# Fitting two helices to an aromatic ridge

An exposed tryptophan poses an awkward problem for a binder. Its broad ring offers plenty of greasy surface to cover, but it also carries a hydrogen bond donor, and any charged neighbours need either partners or access to water. The target here, a nucleotidyltransferase domain-containing protein from Chloroflexota, presents such a surface: a helix on which tryptophans and a phenylalanine sit among arginines and glutamates, with a strand and an acidic loop nearby.

Target sequence: MSKDNIANRLPAHLTSNERAALTSLVSRLHQRYRDDLLRVVLFGSKARGDFDDESDLDLLIVVRMVDSDYRRYWNEIVRIAWEIEFAYGIVTSLIIKDETTYATMRQHRLLLYRNIEQDGIELWTMQPNELISESA

The starting minibinder, 83 residues long: MVLRLFLKLLYYFKQADDADSKKWLADQMIKFAEANREELSKHLDVDEVLSLVEGLKKDEDDFEKVEKIADKLVEIAEKAMAQ

Here is the predicted structure of the unmutated complex.
């Protein structure tokens, strides 16, 4: 996904610092996970525009976890997220899902999945030719 | 902002379940507190916080001690934010 896609998707109410932080975060995640990075979605009050001074940047991160070792992926993603939070002075709230859990959310249309689909802003989506099941 | 970020780092620490990740996060607490010492000192005792963080590293194999220290650090940060 190009920088232009991220910039075009970011809501106008985000600060320039928040925009730079999100761009850097997606870039770092993609550098680490490449084709295994399936989705990064901004959701919640920062996506909707009804945030306050204490609101976090709510993020869904979906990654293909080759060995199903959720804890290792969590640790790696938290390191990346913390470095961005520290560098840019922003606060995130992360929901990290493996591919299987994401598919279950999607299949059963769980409330979290539905809320993200309604209000979420795609910061990253794996190219359709890299997602066999997404060739619609 | 600095207090929210320090508190976030503490929550990352409490959620981590392996020694390497907890050690890295404790090192990040030290780095963050030193980098933001002036701003943090307006709200809390930075030297007290750093002493407690060293306790997290020193006692890393003692889960009960680590948990108590982490809880104390959260309490300090939350009290500072409530001001």
């Amino acid at each position: 996904m190009s920088k232009d896609n991220i910039a075009n998707r970011l809501p106008a109410h985000l600060t320039s610092n928040e925009r730079a932080a999100l761009t850097s975060l997606v870039s770092r995640l993609h550098q680490r996970y490449r084709d295994d990075l399936l989705r990064v979605v901004l959701f919640g009050s920062k996506a909707r525009g009804d945030f306050d001074d204490e609101s976090d940047l709510d993020l869904l991160i979906v990654v293909r976890m080759v060995d199903s070792d959720y804890r290792r992926y969590w640790n790696e993603i938290v390191r990346i997220a913390w470095e961005i939070e520290f560098a840019y002075g922003i606060v995130t709230s992360l929901i990290i899902k493996d591919e299987t859990t994401y598919a279950t959310m999607r299949q059963h249309r769980l409330l979290l999945y539905r809320n993200i689909e309604q209000d979420g802003i795609e910061l990253w989506t794996m190219q359709p030719n890299e997602l066999i099941s997404e060739s619609a | 902002m600095v207090l929210r970020l320090f508190l976030k780092l503490l929550y990352y620490f409490k959620q981590a379940d392996d020694a390497d990740s907890k050690k890295w996060l404790a090192d990040q607490m030290i780095k963050f507190a030193e980098a933001n010492r002036e701003e943090l000192s307006k709200h809390l005792d930075v030297d007290e916080v750093l002493s407690l963080v060293e306790g997290l590293k020193k006692d890393e194999d003692d889960f009960e001690k680590v948990e108590k220290i982490a809880d104390k650090l959260v309490e300090i940060a939350e009290k500072a934010m409530a001001q």

All structures and binding effects described here came from computation rather than measurement. Each mutant was compared with the template, meaning the best design up to that point. Below, residues numbered up to 36 belong to the binder, and those from 53 onward to the target.

In the starting model, the binder's first helix ran from the target's acidic loop, where R4 paired with D56, past E85 to W74. A short turn faced the target's R71 and N75, and the second helix ran back along R79 and F86. Both binder helices touched the target's W82.

## The two flanks of the target helix

The first mutant, Q15Y at the end of the binder's first helix, came out behind in the prediction. Glutamine had rested against the target's W74 while its backbone hydrogen bonded to R71. Tyrosine kept both interactions and added side-chain contact with R71, but the binder's Y12 lost its contact with W82 and its hydrogen bond to E85. The larger ring may have gained local surface at the cost of shifting the helix.

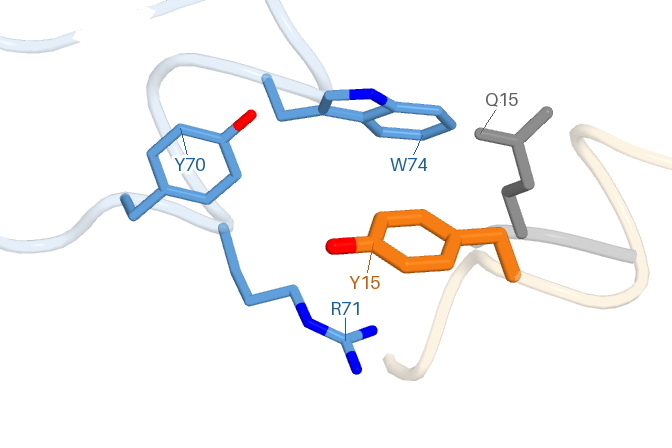
Q15Y beside the target's Y70, R71 and W74, with the old side chain in gray, the new one in orange and target residues in blue. Each close-up shows one of several predicted models, with close polar atoms joined by dashes; a bond that most other predictions lack is treated as absent in the text.

W24F, on the second helix, scored far below the template. Tryptophan had lain across the target's R79, W82 and E83, and phenylalanine reached the same residues. The binder even gained contacts, from S21 to N75 and from K31 to F86. The contacts therefore did not explain the drop, although a smaller ring would plausibly cover this patch less fully.

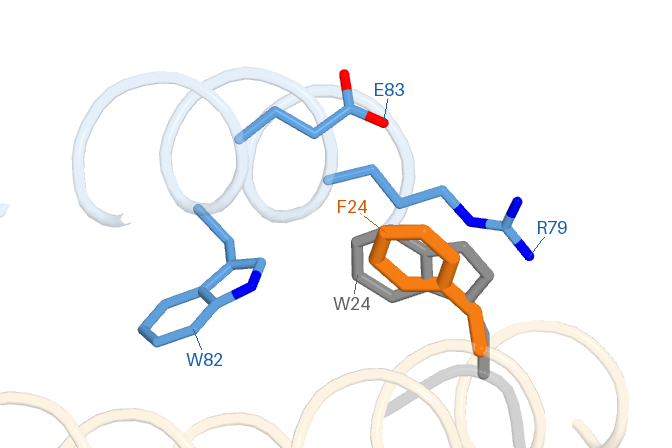
W24F with the target's R79, W82 and E83.

Together, M1T, K8Y and Q28V came out far behind, and the complex could no longer be modelled with confidence. In the template, M1 had touched the target's G89 and V91, K8 had made a salt bridge to E85 and a hydrogen bond to the T92 backbone, and Q28 had hydrogen bonded to W82. Tyrosine cannot supply lysine's charge, and valine has no polar side chain, but the damage could not be assigned to any one change.

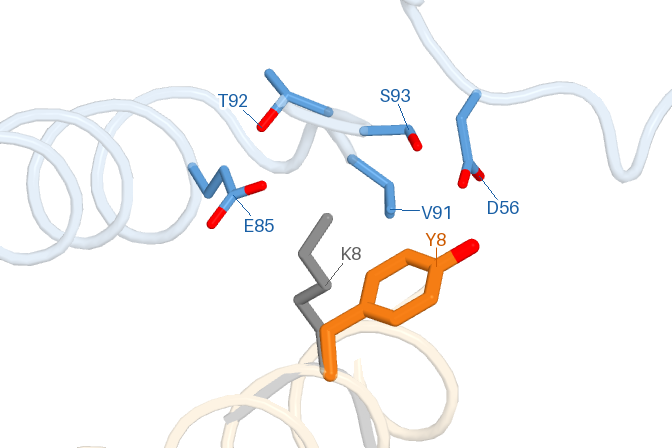
K8Y near the target's D56, E85, V91, T92 and S93, with the mutant laid onto the template's pose.

## Around W82 and F86

The single change Q28L also scored far below the template, leaving the binder's placement uncertain. Glutamine had both leaned against the target's W82 and hydrogen bonded to it. Leucine is similar in size but purely hydrocarbon, which suggested that the amide was doing something greasy contact could not replace.

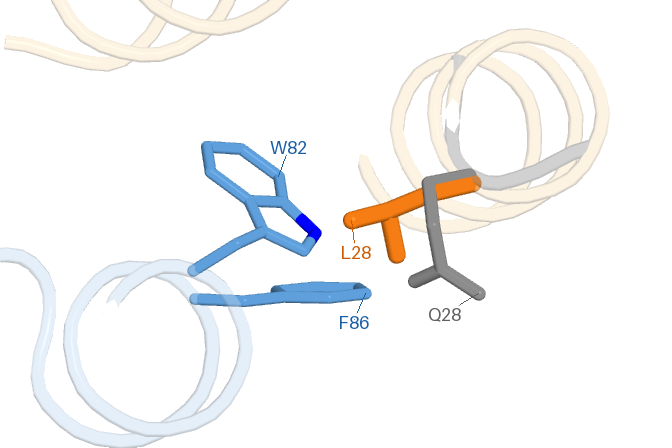
Q28L by the target's W82 and F86, shown in the template's pose.

K8I, L9Y and Y12L, all on the first helix, came out far behind in the prediction, with no reliable arrangement of the two chains. Originally, L9 had touched the target's W82, while Y12 had spanned W74, V78 and W82 and hydrogen bonded to E85. This mutant removed the groups through which both K8 and Y12 engaged E85, and put a bulky ring at position 9. Any of these could have hurt.

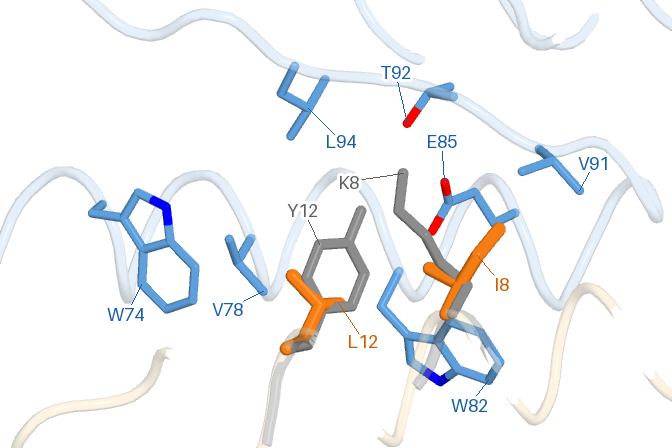
Y12L and K8I placed in the template's pose, near the target's W74, V78, W82, E85, V91, T92 and L94.

With F32I on the second helix, the design scored far below the template and had no trustworthy docked model. The phenylalanine had bridged the target's W82 and F86, forming a small aromatic cluster. Isoleucine is hydrophobic too, but it is shorter and lacks a flat face, so shape probably mattered here.

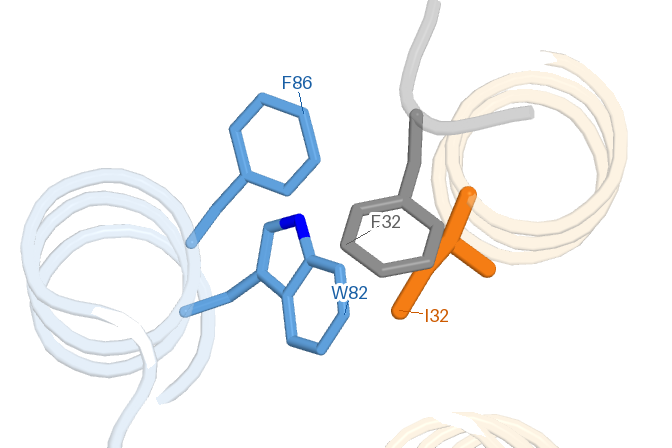
F32I next to the target's W82 and F86.

A mutant carrying R4G, Y12V and Q15H came out far behind, and the prediction did not settle on a binding mode. R4 had paired with the target's D56, hydrogen bonded to the backbone of D53, E54 and S55, and touched V91. Glycine offers none of those side-chain interactions and tends to weaken helices. Valine also removed the ring and hydroxyl of Y12, and histidine replaced the glutamine beside W74, leaving several possible causes.

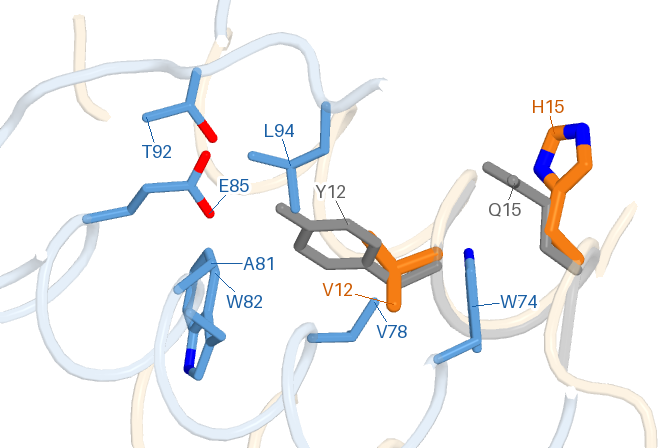
Y12V and Q15H overlaid on the template's pose, with the target's W74, V78, A81, W82, E85, T92 and L94.

The combination of L9Y, D20S and W24F scored far below the template, again without a dependable pose. D20 had only grazed the target's R79, whereas L9 and W24 had both met W82. Since W24F had already been costly alone, it may have accounted for much of this result, and little could be learned about the other two changes.

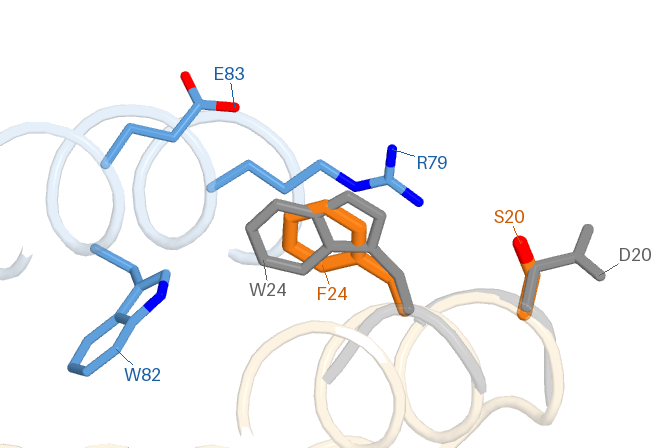
W24F and D20S in the template's pose, beside the target's R79, W82 and E83.

F32V came out far behind in the prediction. Valine still reached the target's W82 and F86, but the binder's A35 lost F86, and Y12 lost both its W82 contact and its hydrogen bond to E85. Taken with the isoleucine result, this suggested that the ring at position 32 helped seat the whole binder in a way that these branched side chains could not.

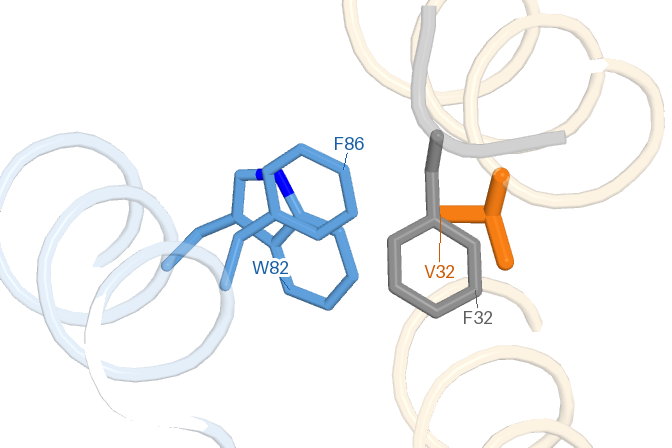
F32V with the target's W82 and F86.

Changing L9R, Q28R and N36F at once gave a mutant that scored far below the template and could not be placed confidently. L9 and Q28 had both contacted the target's W82, while N36 had merely brushed F86. Two long, charged side chains were probably hard to accommodate around that tryptophan, though none of these changes was tested alone.

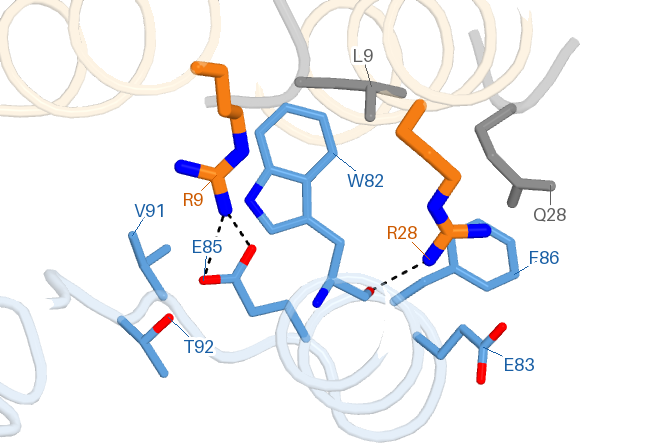
Q28R and L9R near the target's W82, E83, E85, F86, V91 and T92.

## The turn and the middle of the interface

L9W, with A16F and D17S in the turn, came out far behind. Tryptophan kept the contact with the target's W82 and hydrogen bonded to E85. Phenylalanine reached W74, N75, V78 and R79, where alanine had only skimmed W74 and N75. However, serine gave up the salt bridge from D17 to R71, and elsewhere L5 lost W82, Y12 lost its bond to E85, and A35 lost F86. The new bulk may have displaced established contacts, or the missing charge may have been the larger problem.

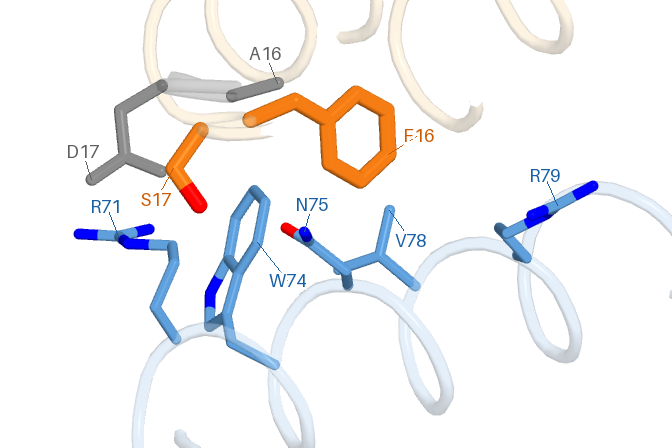
A16F and D17S with the target's R71, W74, N75, V78 and R79.

Y12Q alone scored far below the template, and its position on the target was unresolved. Glutamine can donate a hydrogen bond, as tyrosine had done to the target's E85, but it has no ring to spread over W74, V78 and W82. The result fit the earlier mutants containing leucine or valine here: the site appeared to need a broad surface and a polar tip together.

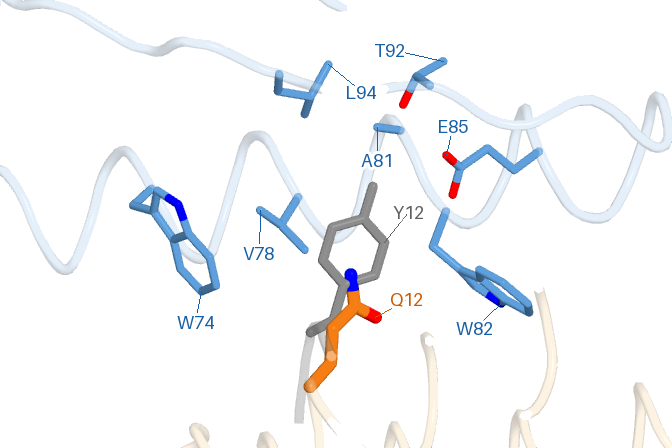
Y12Q laid onto the template's pose, among the target's W74, V78, A81, W82, E85, T92 and L94.

L9V, A19M and L25F together came out ahead in the prediction, and this mutant became the template. Valine preserved the contact with the target's W82, and position 19 made no lasting contact before or after. The clearest difference was on the second helix, where L25 had made no consistent contact but F25 lay against V78, R79 and W82. The binder's S21 also gained a hydrogen bond to R79. The new ring plausibly filled spare room, perhaps helped by the smaller valine, but the credit belonged to the set.

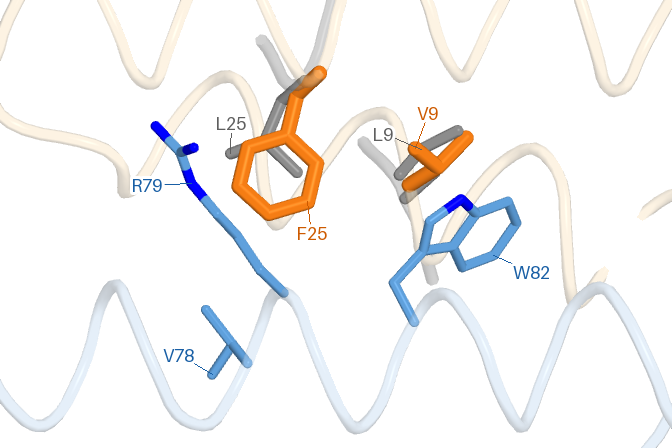
L25F and L9V beside the target's V78, R79 and W82.

## Charges along the rim

K31E, on the second helix, scored about level with the new template and was not kept. Lysine had rested against the target's F86, whereas glutamate scarcely reached it. That a charge reversal made so little difference suggested a peripheral position with plenty of access to water.

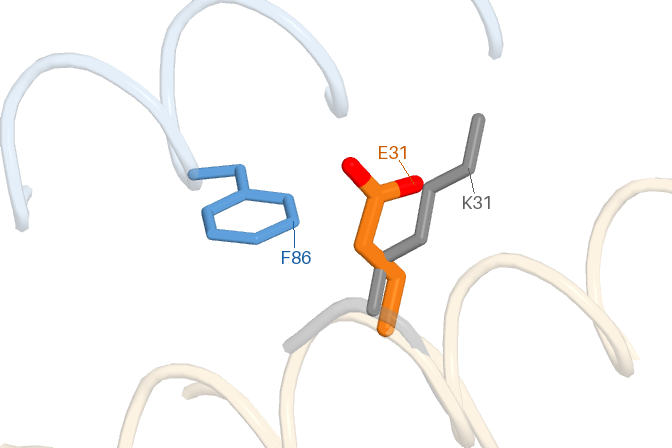
K31E next to the target's F86.

The prediction was also essentially unchanged for D20E, so aspartate stayed. Both acids made only glancing contact with the target's R79. The extra methylene did not turn that proximity into a salt bridge.

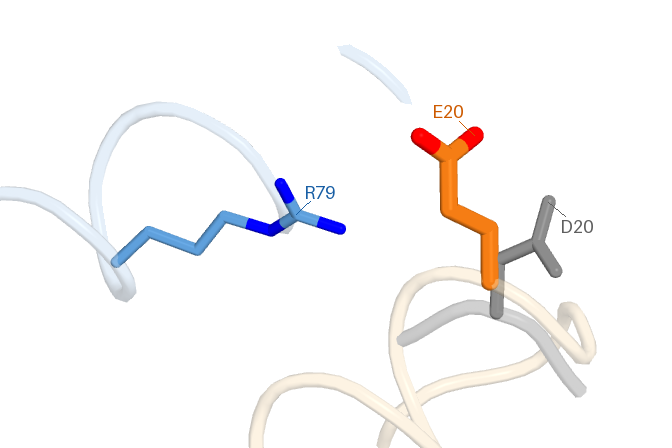
D20E near the target's R79.

K8R came out roughly even, and the template kept its lysine. Arginine preserved the salt bridge to the target's E85 and the hydrogen bond to the T92 backbone. Position 8 and M1 both lost contact with V91, while Y12 gained contact with E85. Either positive side chain seemed able to do the job, consistent with the poor showing of the mutants that included tyrosine or isoleucine here.

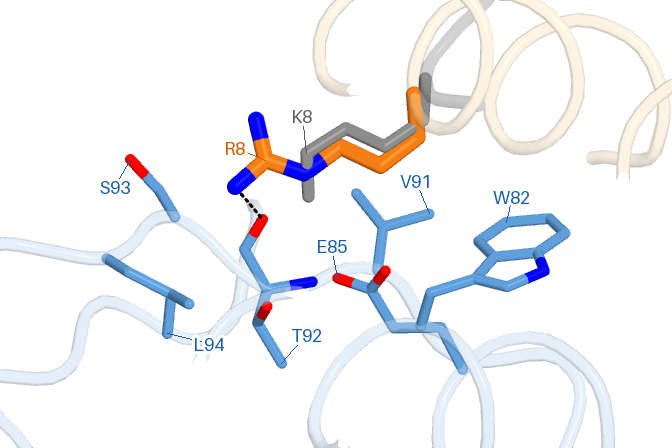
K8R with the target's W82, E85, V91, T92, S93 and L94.

## Along the target helix, from W74 to F86

A35P, in the binder's second helix, scored below the template. Alanine had sat against the target's F86, but proline made no stable contact, and the hydrogen bond from Y12 to E85 disappeared as well. Proline lacks the backbone NH that a helix uses for hydrogen bonding, so a local distortion may have carried across the interface.

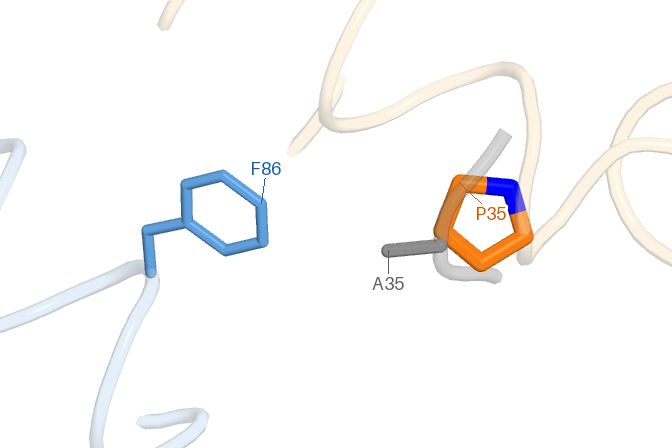
A35P beside the target's F86.

A16V, in the turn, scored above the template and replaced it. Where alanine had just skimmed the target's W74 and N75, valine nestled against both. The binder's Y12 lost contact with W74 and gained it with E85, and M1 lost V91. Two extra methyl groups apparently filled a small gap. The much larger phenylalanine had been tried here only alongside other changes, so the size limit remained uncertain.

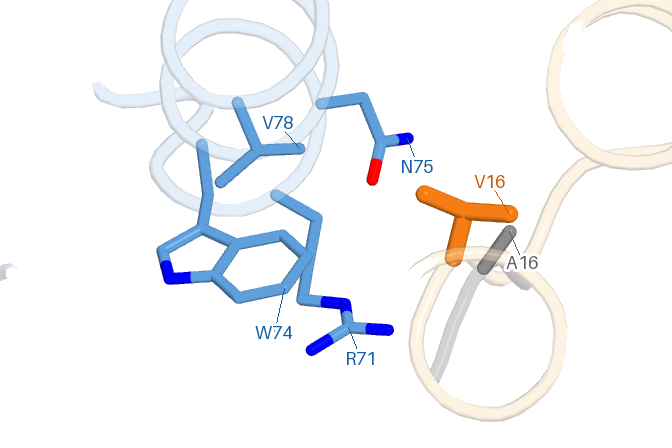
A16V with the target's R71, W74, N75 and V78.

Q28V, now on its own, came out far behind in the prediction. Valine still touched the target's W82 but could not hydrogen bond to it, and the binder's A35 lost contact with F86. As with leucine, hydrophobic contact seemed a poor substitute for glutamine's amide. The mutant containing arginine had offered no sign that another polar group would serve.

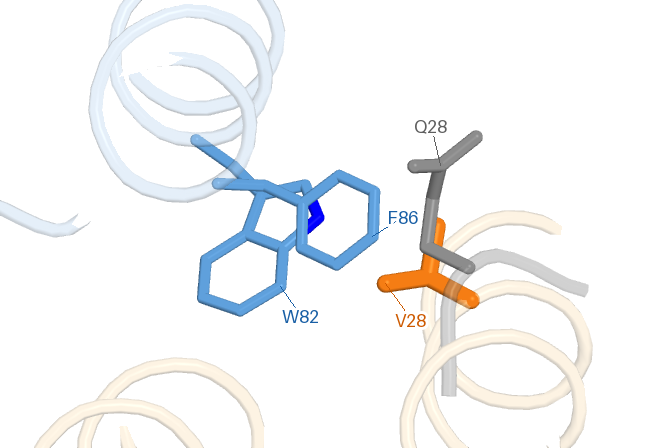
Q28V next to the target's W82 and F86.

## What the target wants

The best design carried L9V, A16V, A19M and L25F. It scored far above the starting binder, and its interface was predicted with confidence.

Final sequence: MVLRLFLKVLYYFKQVDDMDSKKWFADQMIKFAEANREELSKHLDVDEVLSLVEGLKKDEDDFEKVEKIADKLVEIAEKAMAQ

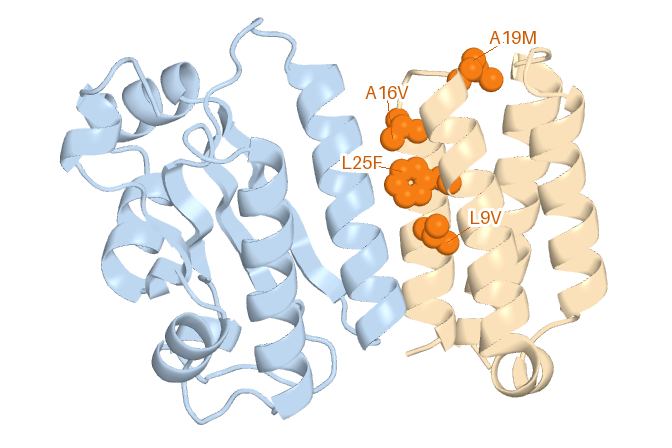
The final complex, with the target in pale blue, the binder in pale orange and the side chains that differ from the start as orange spheres.

The predictions favored surrounding the target's W82 with well-matched side chains: tyrosine at binder position 12, with its hydroxyl reaching E85, tryptophan at 24, phenylalanine at 32, and glutamine at 28 to supply a hydrogen bond. Phenylalanine at 25 and valine at 9 were favored as part of a set with M19, and valine at 16 was favored on its own, against W74 and N75.

Around that core, the models supported a positive side chain at position 8 for the target's E85. The best design also retained R4 against D56 and D17 against R71, although neither was tested in isolation. Positions 20 and 31 tolerated glutamate.

The predictions disfavored shrinking the aromatics at 12, 24 and 32, making position 28 hydrophobic, and placing tyrosine at 15 or proline at 35. Every mutant with a larger residue at 9 also fell behind, though always alongside other changes. Overall, they favored filling unused space beside the target helix while keeping the rings and hydrogen bonds around W82 and E85 in place.